A binder for this site on a bacterial MarR-family DNA-binding transcriptional regulator faces a mixed surface. Nonpolar side chains lie beside a strand and several charged groups, so covering the greasy parts also means accommodating polar atoms that would otherwise bond to water.

Target: MTGWTFLSNHAHVLLAIFRDPTVRLRDVADSVGITERAAQAIVADLEAAGYLSHERVGRRNHYTVNPDGGFRHPAEAGRRIGDLLALFAGDTLRQPAPGPPQGA

Starting nanobody (VHH): AVQLQASGGGFVQPGGSLRLSCAASGFTSSTYAMGWFRQAPGKEREFVSYINTYIDFTYYADSVKGRFTISRDNSKNTVYLQMNSLRAEDTATYYCAKASKYIVSISESKYDYWGQGTQVTVSS

In silico complex, binder last:
């Protein structure tokens, strides 16, 4: 077994926050399989690069994700991070494509 | 200037359905982020749902997930909120809102344009 994955933990953390913008960092860390301190460092990297921001609402952070930022490796040039988000958007409950409005 | 007109509110019995509409004007982009918020008397405004048309993504507050569906009409710059299985706690003024950028956010502070609101009352 090689023990490698296609996506970095920066991508895993971004996806976890995208799926639940009020998630606690402890829960992100658990789901990604990293320490809470590592998750905090990754969030700081994502915020410094403009992919993520937060505001505090009561006892929780509410995150805002910016999908318009580019990928960071030259091999990934010409793509926006929104393409990554869209690839995994249906991993929870898949909804039918938006259709005509339903009657009342 | 961006203007939003919310409509479709009314009175309905518990378990009933309503469809809200938010007609938007004053912008030309087909990529945007729009959402619904609601405010009951004496309560703070709370997030209900949003749609981001850049990544074709919708999101719902836990309190409405499975009962409400946000959608859009590609030809009309109109966003809809189909509300099924309505409950008394859904009674509120419903506001549509648009961000100036096509961000992904539940935070009302990120939405720059707001409609007037439409009243939804769920009562026996």
């Amino acid at each position: 077994m090689t023990g490698w994955t296609f996506l970095s933990n920066h991508a895993h953390v971004l996806l976890a926050i995208f799926r639940d913008p009020t998630v606690r960092l402890r829960d992100v860390a658990d789901s990604v399989g990293i320490t809470e301190r590592a998750a905090q460092a990754i969030v700081a990297d994502l915020e410094a690069a403009g992919y993520l921001s937060h505001e505090r609402v009561g006892r929780r952070n509410h995150y805002t994700v910016n999908p318009d930022g580019g990928f960071r490796h030259p091999a990934e040039a010409g793509r926006r991070i929104g393409d990554l988000l869209a690839l995994f958007a249906g991993d929870t409950l898949r909804q039918p494509a938006p259709g005509p409005p339903q009657g009342a | 200037a961006v203007q939003l007109q919310a409509s479709g509110g009314g009175f309905v019995q518990p378990g009933g359905s309503l469809r809200l509409s938010c007609a938007a004007s004053g912008f030309t982009s087909s990529t945007y982020a729009m959402g619904w918020f609601r405010q009951a008397p004496g309560k703070e405004r709370e997030f209900v749902s949003y749609i981001n048309t850049y990544i074709d993504f919708t999101y719902y507050a836990d309190s409405v997930k499975g009962r409400f569906t946000i959608s859009r009409d590609n030809s009309k710059n109109t966003v809809y909120l189909q509300m099924n299985s309505l409950r008394a706690e859904d009674t509120a003024t419903y506001y549509c809102a648009k961000a100036s950028k096509y961000i992904v956010s539940i935070s009302e502070s990120k939405y720059d344009y707001w409609g007037q609101g439409t009243q939804v009352t769920v009562s026996s």

All structures and outcomes here are computed, and none is measured. Numbering is sequential along each chain, not by an antibody scheme. Mutations are always in the binder, and target residues are labelled as such.

At the start, binder CDR2 residues I55 and F57 flank target F18. In CDR3, V104 pairs its backbone with target V65, while S105 hydrogen-bonds to target T64. Each variant is made from and compared with the incumbent, the best design so far.

Entry for Y54V/I55R/S107G: a large predicted loss of affinity. The mutations shrink a ring lying against target P67 and R80, put a charge where I55 meets target F18, and delete a hydroxyl bonded to target E55. No reliable pose emerges, and the three effects cannot be separated.

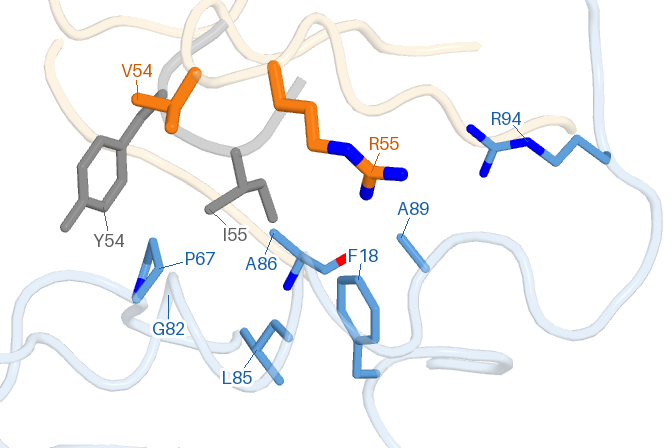
I55R and Y54V overlaid on the earlier pose near target F18, P67 and G82, with old side chains gray, new ones orange and target residues blue. These views use one predicted model apiece and draw its polar contacts as dashes; the discussion ignores those that don't recur across predictions.

With Y102L, predicted binding gets better. The tyrosine rests on target P67 and D68 and hydrogen-bonds to the latter, whereas leucine only grazes the proline. These diminished contacts do not explain the gain. Y102L is carried forward.

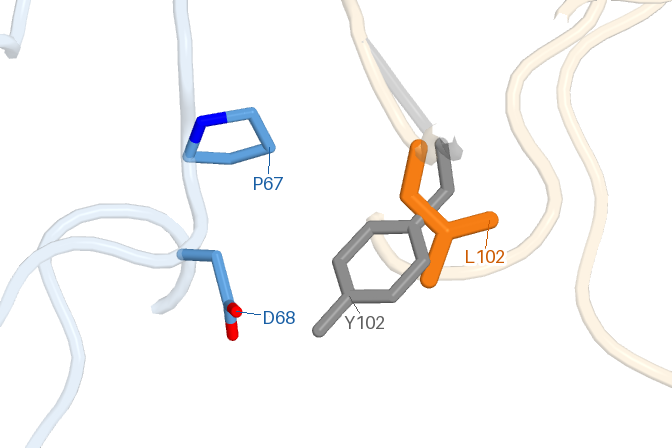
Y102L beside target P67 and D68.

Variant I55L is predicted to bind more loosely than the incumbent. Isoleucine sits against target F18 and G82, while leucine only brushes target G82, D83 and A86. Its neighbours gain contacts, including a hydrogen bond from Y54 to target D83, but in this background they apparently do not repay the lost aromatic contact.

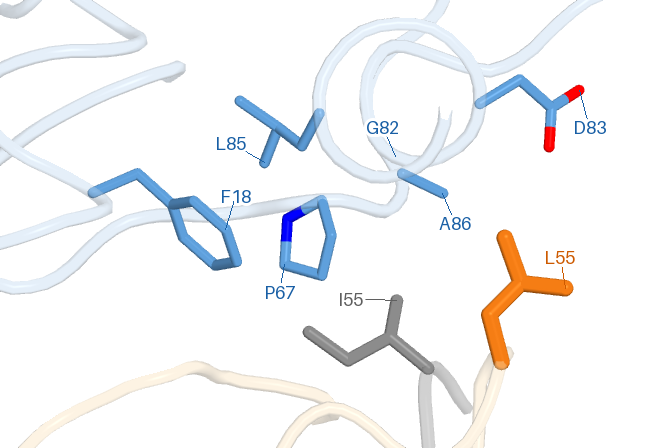
I55L among target F18, G82, D83 and A86.

Variant I55L/F57Y/I106V is modelled as strongly affinity-lowering. It alters both CDR2 side chains on target F18 and shortens I106, which lies against target P21 and H62. The binder cannot be placed with confidence, so its new contacts are unknown.

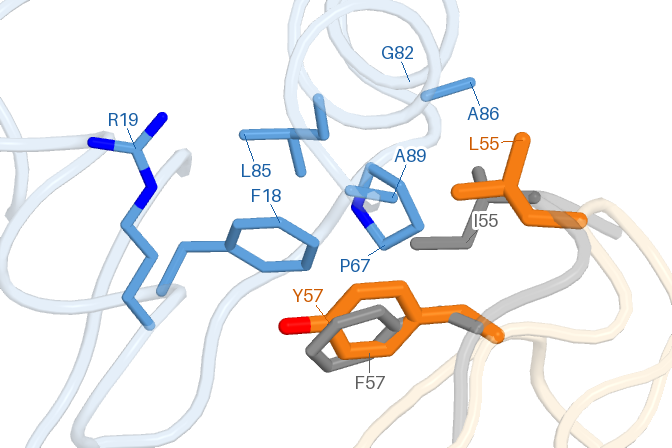
I55L and F57Y on the earlier pose, near target F18 and A89.

Once Y54L/F57G/S107D is introduced, the computed interaction weakens sharply. The rings covering target P67, F18 and A89 are gone, and a carboxylate replaces the serine beside target E55. Lost packing and charge repulsion are both plausible, with no dependable pose to check them against.

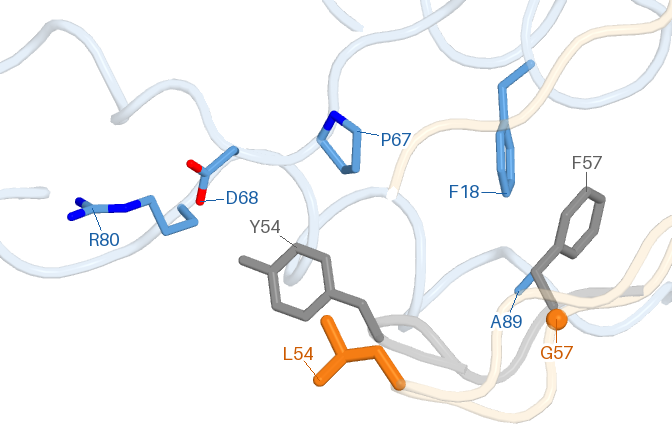
Y54L and F57G on the earlier pose, near target P67 and F18.

Entry for I106V: a large predicted loss of affinity. Valine is just one carbon smaller than the isoleucine touching target P21 and H62, yet the complex becomes uncertain. The extra nonpolar reach seems to matter, and its loss may also explain the earlier triple containing I106V.

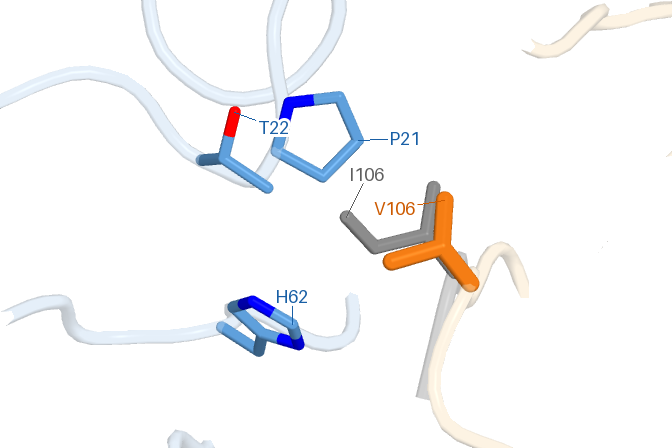
I106V beside target P21, T22 and H62.

With F57Y/I106V/S109K, predicted binding gets much worse. A hydroxyl joins the ring on target F18, and the serine bonded to target E55 becomes lysine. No trustworthy pose results. Since I106V is damaging alone, little can be concluded about its companions.

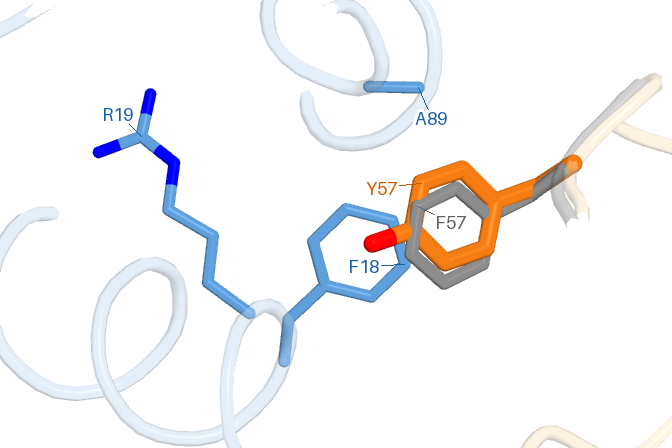
F57Y on the earlier pose, near target F18, R19 and A89.

Variant A33S/F57L/I106V is predicted to be far looser than the incumbent. Position 33 makes no steady contact either way. L57 keeps target F18 but loses target A89, and V104 also leaves target F18. V106 still meets target P21 and H62 and adds target T22, so keeping those partners is evidently not enough.

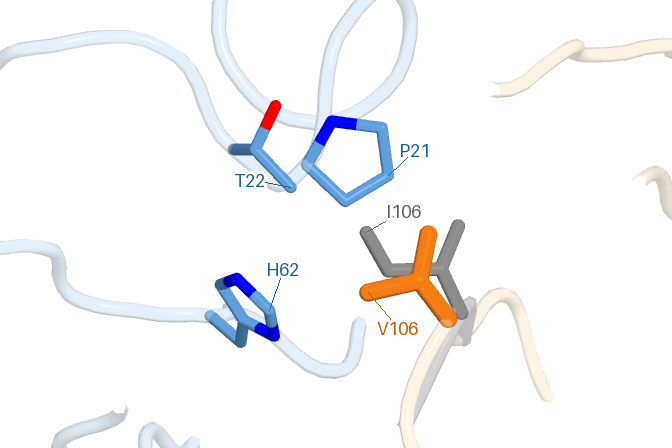
I106V with target P21, T22 and H62.

Variant S105T is modelled as affinity-lowering. Threonine preserves both the hydrogen bond and the packing with target T64, but binder K110 loses its contact there. The added methyl may crowd this stretch of strand.

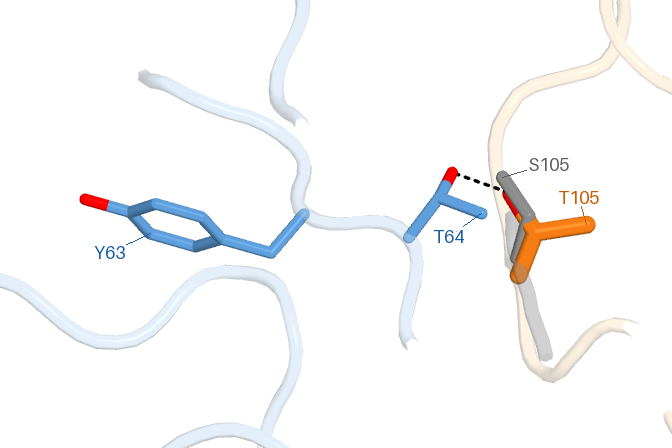
S105T beside target Y63 and T64.

Once I106Y is introduced, the computed interaction weakens greatly, and the binder finds no clear placement. A bulky ring may not fit where isoleucine meets target P21 and H62. Together with the valine result, this suggests a narrow tolerance for size and shape.

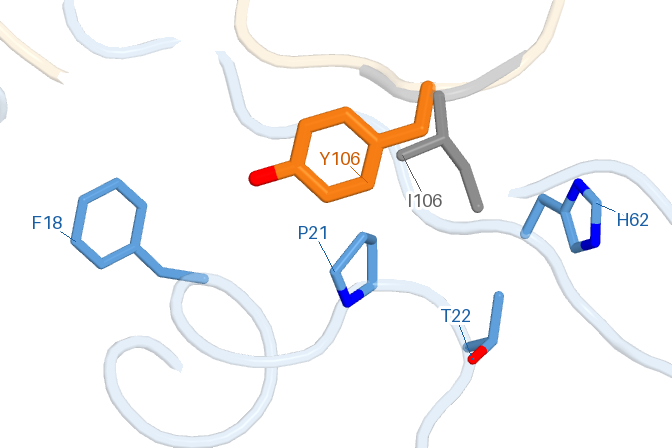
I106Y on the earlier pose, near target P21 and H62.

Entry for S105M: a large predicted loss of affinity, without a credible pose. Methionine is longer than serine and lacks the hydroxyl that can bond to target T64. As threonine keeps that bond and still loses ground, small size probably matters alongside polarity.

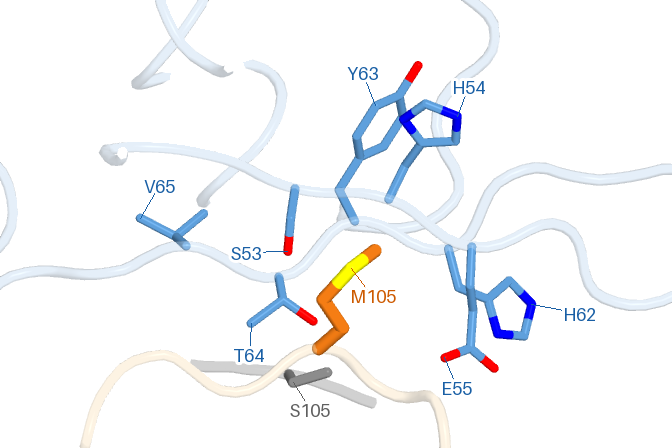
S105M on the earlier pose, near target E55, H62 and T64.

With V104S, predicted binding gets much worse. Serine retains the backbone hydrogen bond to target V65 and still touches target F18, but a hydroxyl is presumably a poorer partner for that ring than valine's methyl groups. The pose also shifts: Y54 trades target P67 for target G82 and D83, and I55 loses target G82.

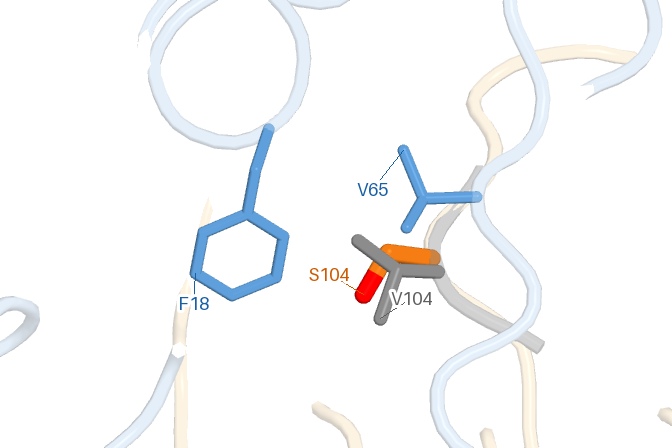
V104S beside target F18 and V65.

Variant S29D/I55L/A99L is predicted to be far tighter than the incumbent. Positions 29 and 99 have no steady target contact before or after. In a shifted pose, L55 holds target F18 and G82 and adds target P67, Y54 gains target G82, and F57 gains target R19 and T92. Meanwhile S109 releases target E55, and K110 leaves target T64. I55L alone was unfavourable, so the other mutations may reshape the loops in a way that suits leucine, but none can be credited individually. All three are carried forward.

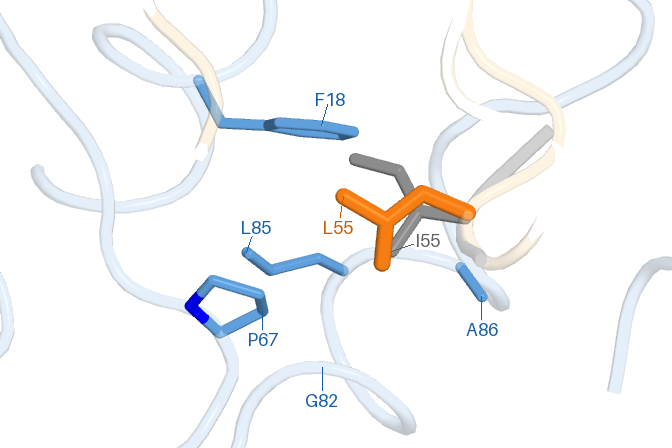
I55L near target F18, P67 and G82, with the old binder overlaid on the new pose.

Variant L55V/F57S/I106V is modelled as strongly affinity-lowering. It trims two side chains on target F18, along with the isoleucine now against target T22 and H62. The pose is unresolved, plausibly because so much nonpolar surface disappears.

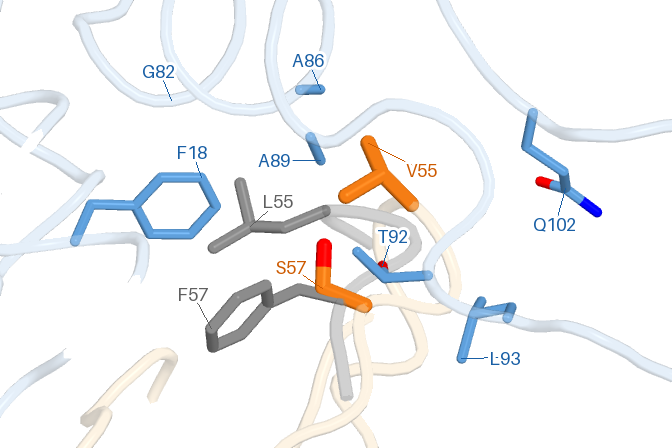
L55V and F57S on the earlier pose, near target F18, G82 and T92.

Once L102Y is introduced, the computed interaction weakens sharply. Leucine only skims target P67, yet restoring tyrosine leaves no reliable pose. The preference for leucine thus holds in two backgrounds, though the contacts do not say why.

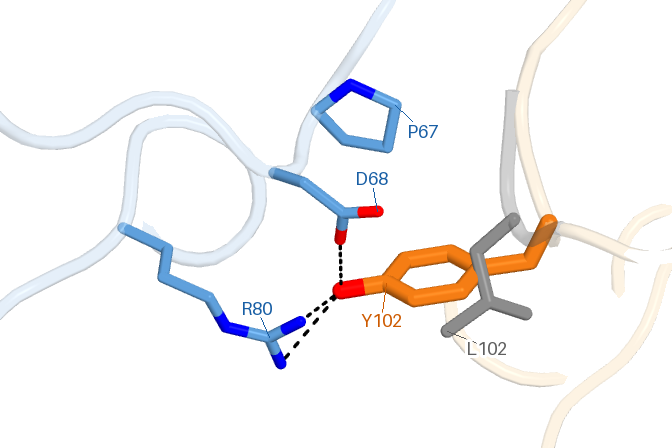
L102Y near target P67, D68 and R80.

Entry for T58L/Y59H/S107N: a large predicted loss of affinity. L58 keeps target L93 but loses threonine's hydrogen bonds to target T92, which F57 also leaves. H59 still lies on target D20 and P21, without tyrosine's bonds to target D20 and T22. N107 bonds to target H62 instead of target E55, which S109 picks up. The lost CDR2 hydrogen bonds are a likely cost, although no mutation is isolated.

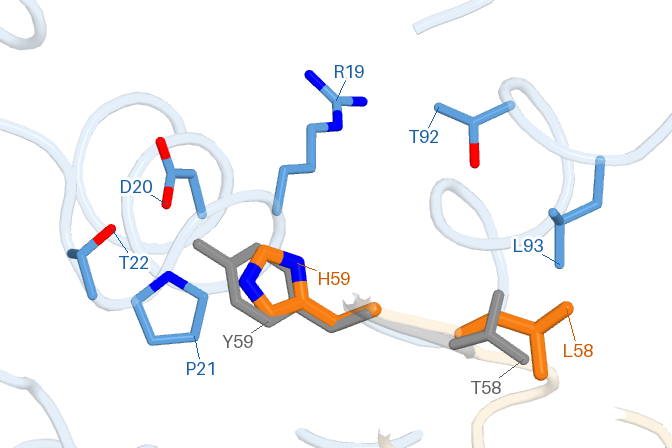
T58L and Y59H among target D20, T22, T92 and L93.

With L55D, predicted binding gets much worse, and no convincing pose remains. Leucine occupies a nonpolar patch formed by target F18, P67 and G82. A carboxylate there would probably shed water without finding a compensating partner.

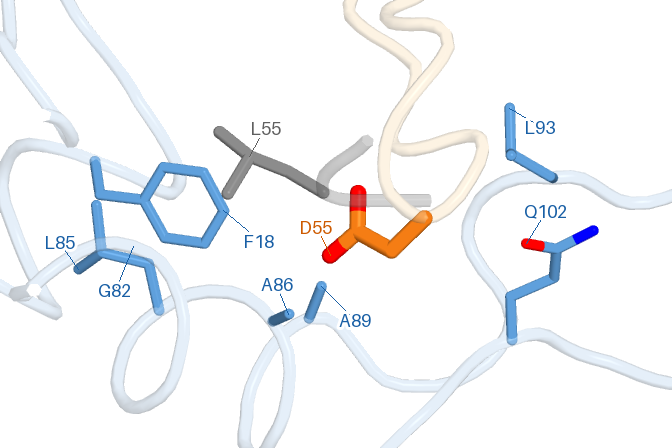
L55D on the earlier pose, near target F18 and G82.

Variant Y54H/L55N/F57L is predicted to be far looser than the incumbent. The pose shifts, taking H54 to target R80 and L57 to target L85 and A86, while N55 hydrogen-bonds to target G82 and D83. Neither position 55 nor 57 now covers target F18. Y59 moves onto it but loses its bonds to target D20 and T22. The new polar contacts apparently cannot replace the former arrangement.

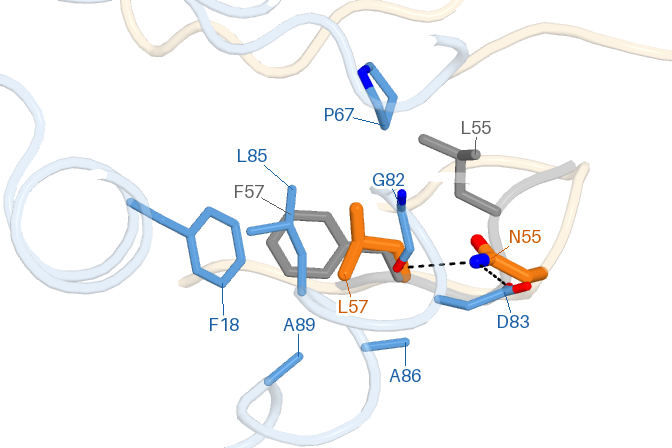
L55N and F57L near target F18, D83 and A86, with the old binder overlaid on the new pose.

The best design overall is S29D/I55L/A99L/Y102L, with a confidently modelled interface and far better predicted binding than the start.

Final sequence: AVQLQASGGGFVQPGGSLRLSCAASGFTDSTYAMGWFRQAPGKEREFVSYINTYLDFTYYADSVKGRFTISRDNSKNTVYLQMNSLRAEDTATYYCAKLSKLIVSISESKYDYWGQGTQVTVSS

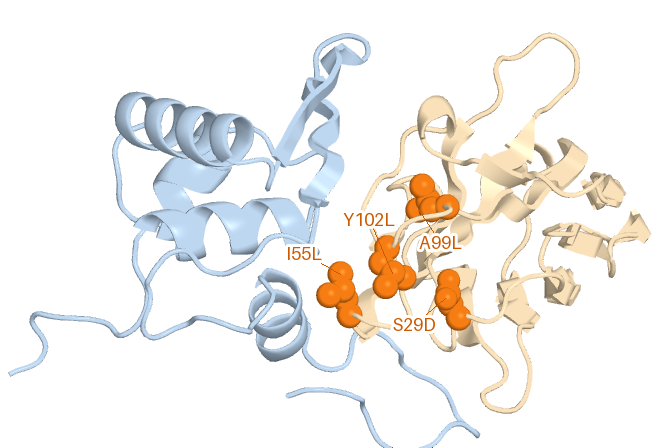
The final complex, with target pale blue, binder pale orange and the side chains of S29D/I55L/A99L/Y102L as orange spheres.

The predictions favor nonpolar cover for target F18, supplied by binder L55, F57 and V104, with leucine at 55 preferred only in company with D29 and L99. Along the strand, they favor backbone pairing from V104 to target V65, a small serine at 105 against target T64, and isoleucine at 106 by target H62. Leucine is preferred to tyrosine at 102. Around this core, the best model hydrogen-bonds Y54 to target D83, T58 to target T92, Y59 to target D20 and T22, and S107 to target E55, though none of these four is tested alone. The predictions argue against charge at 55, a small polar residue at 104, added bulk at 105, and either shortening 106 or making it aromatic.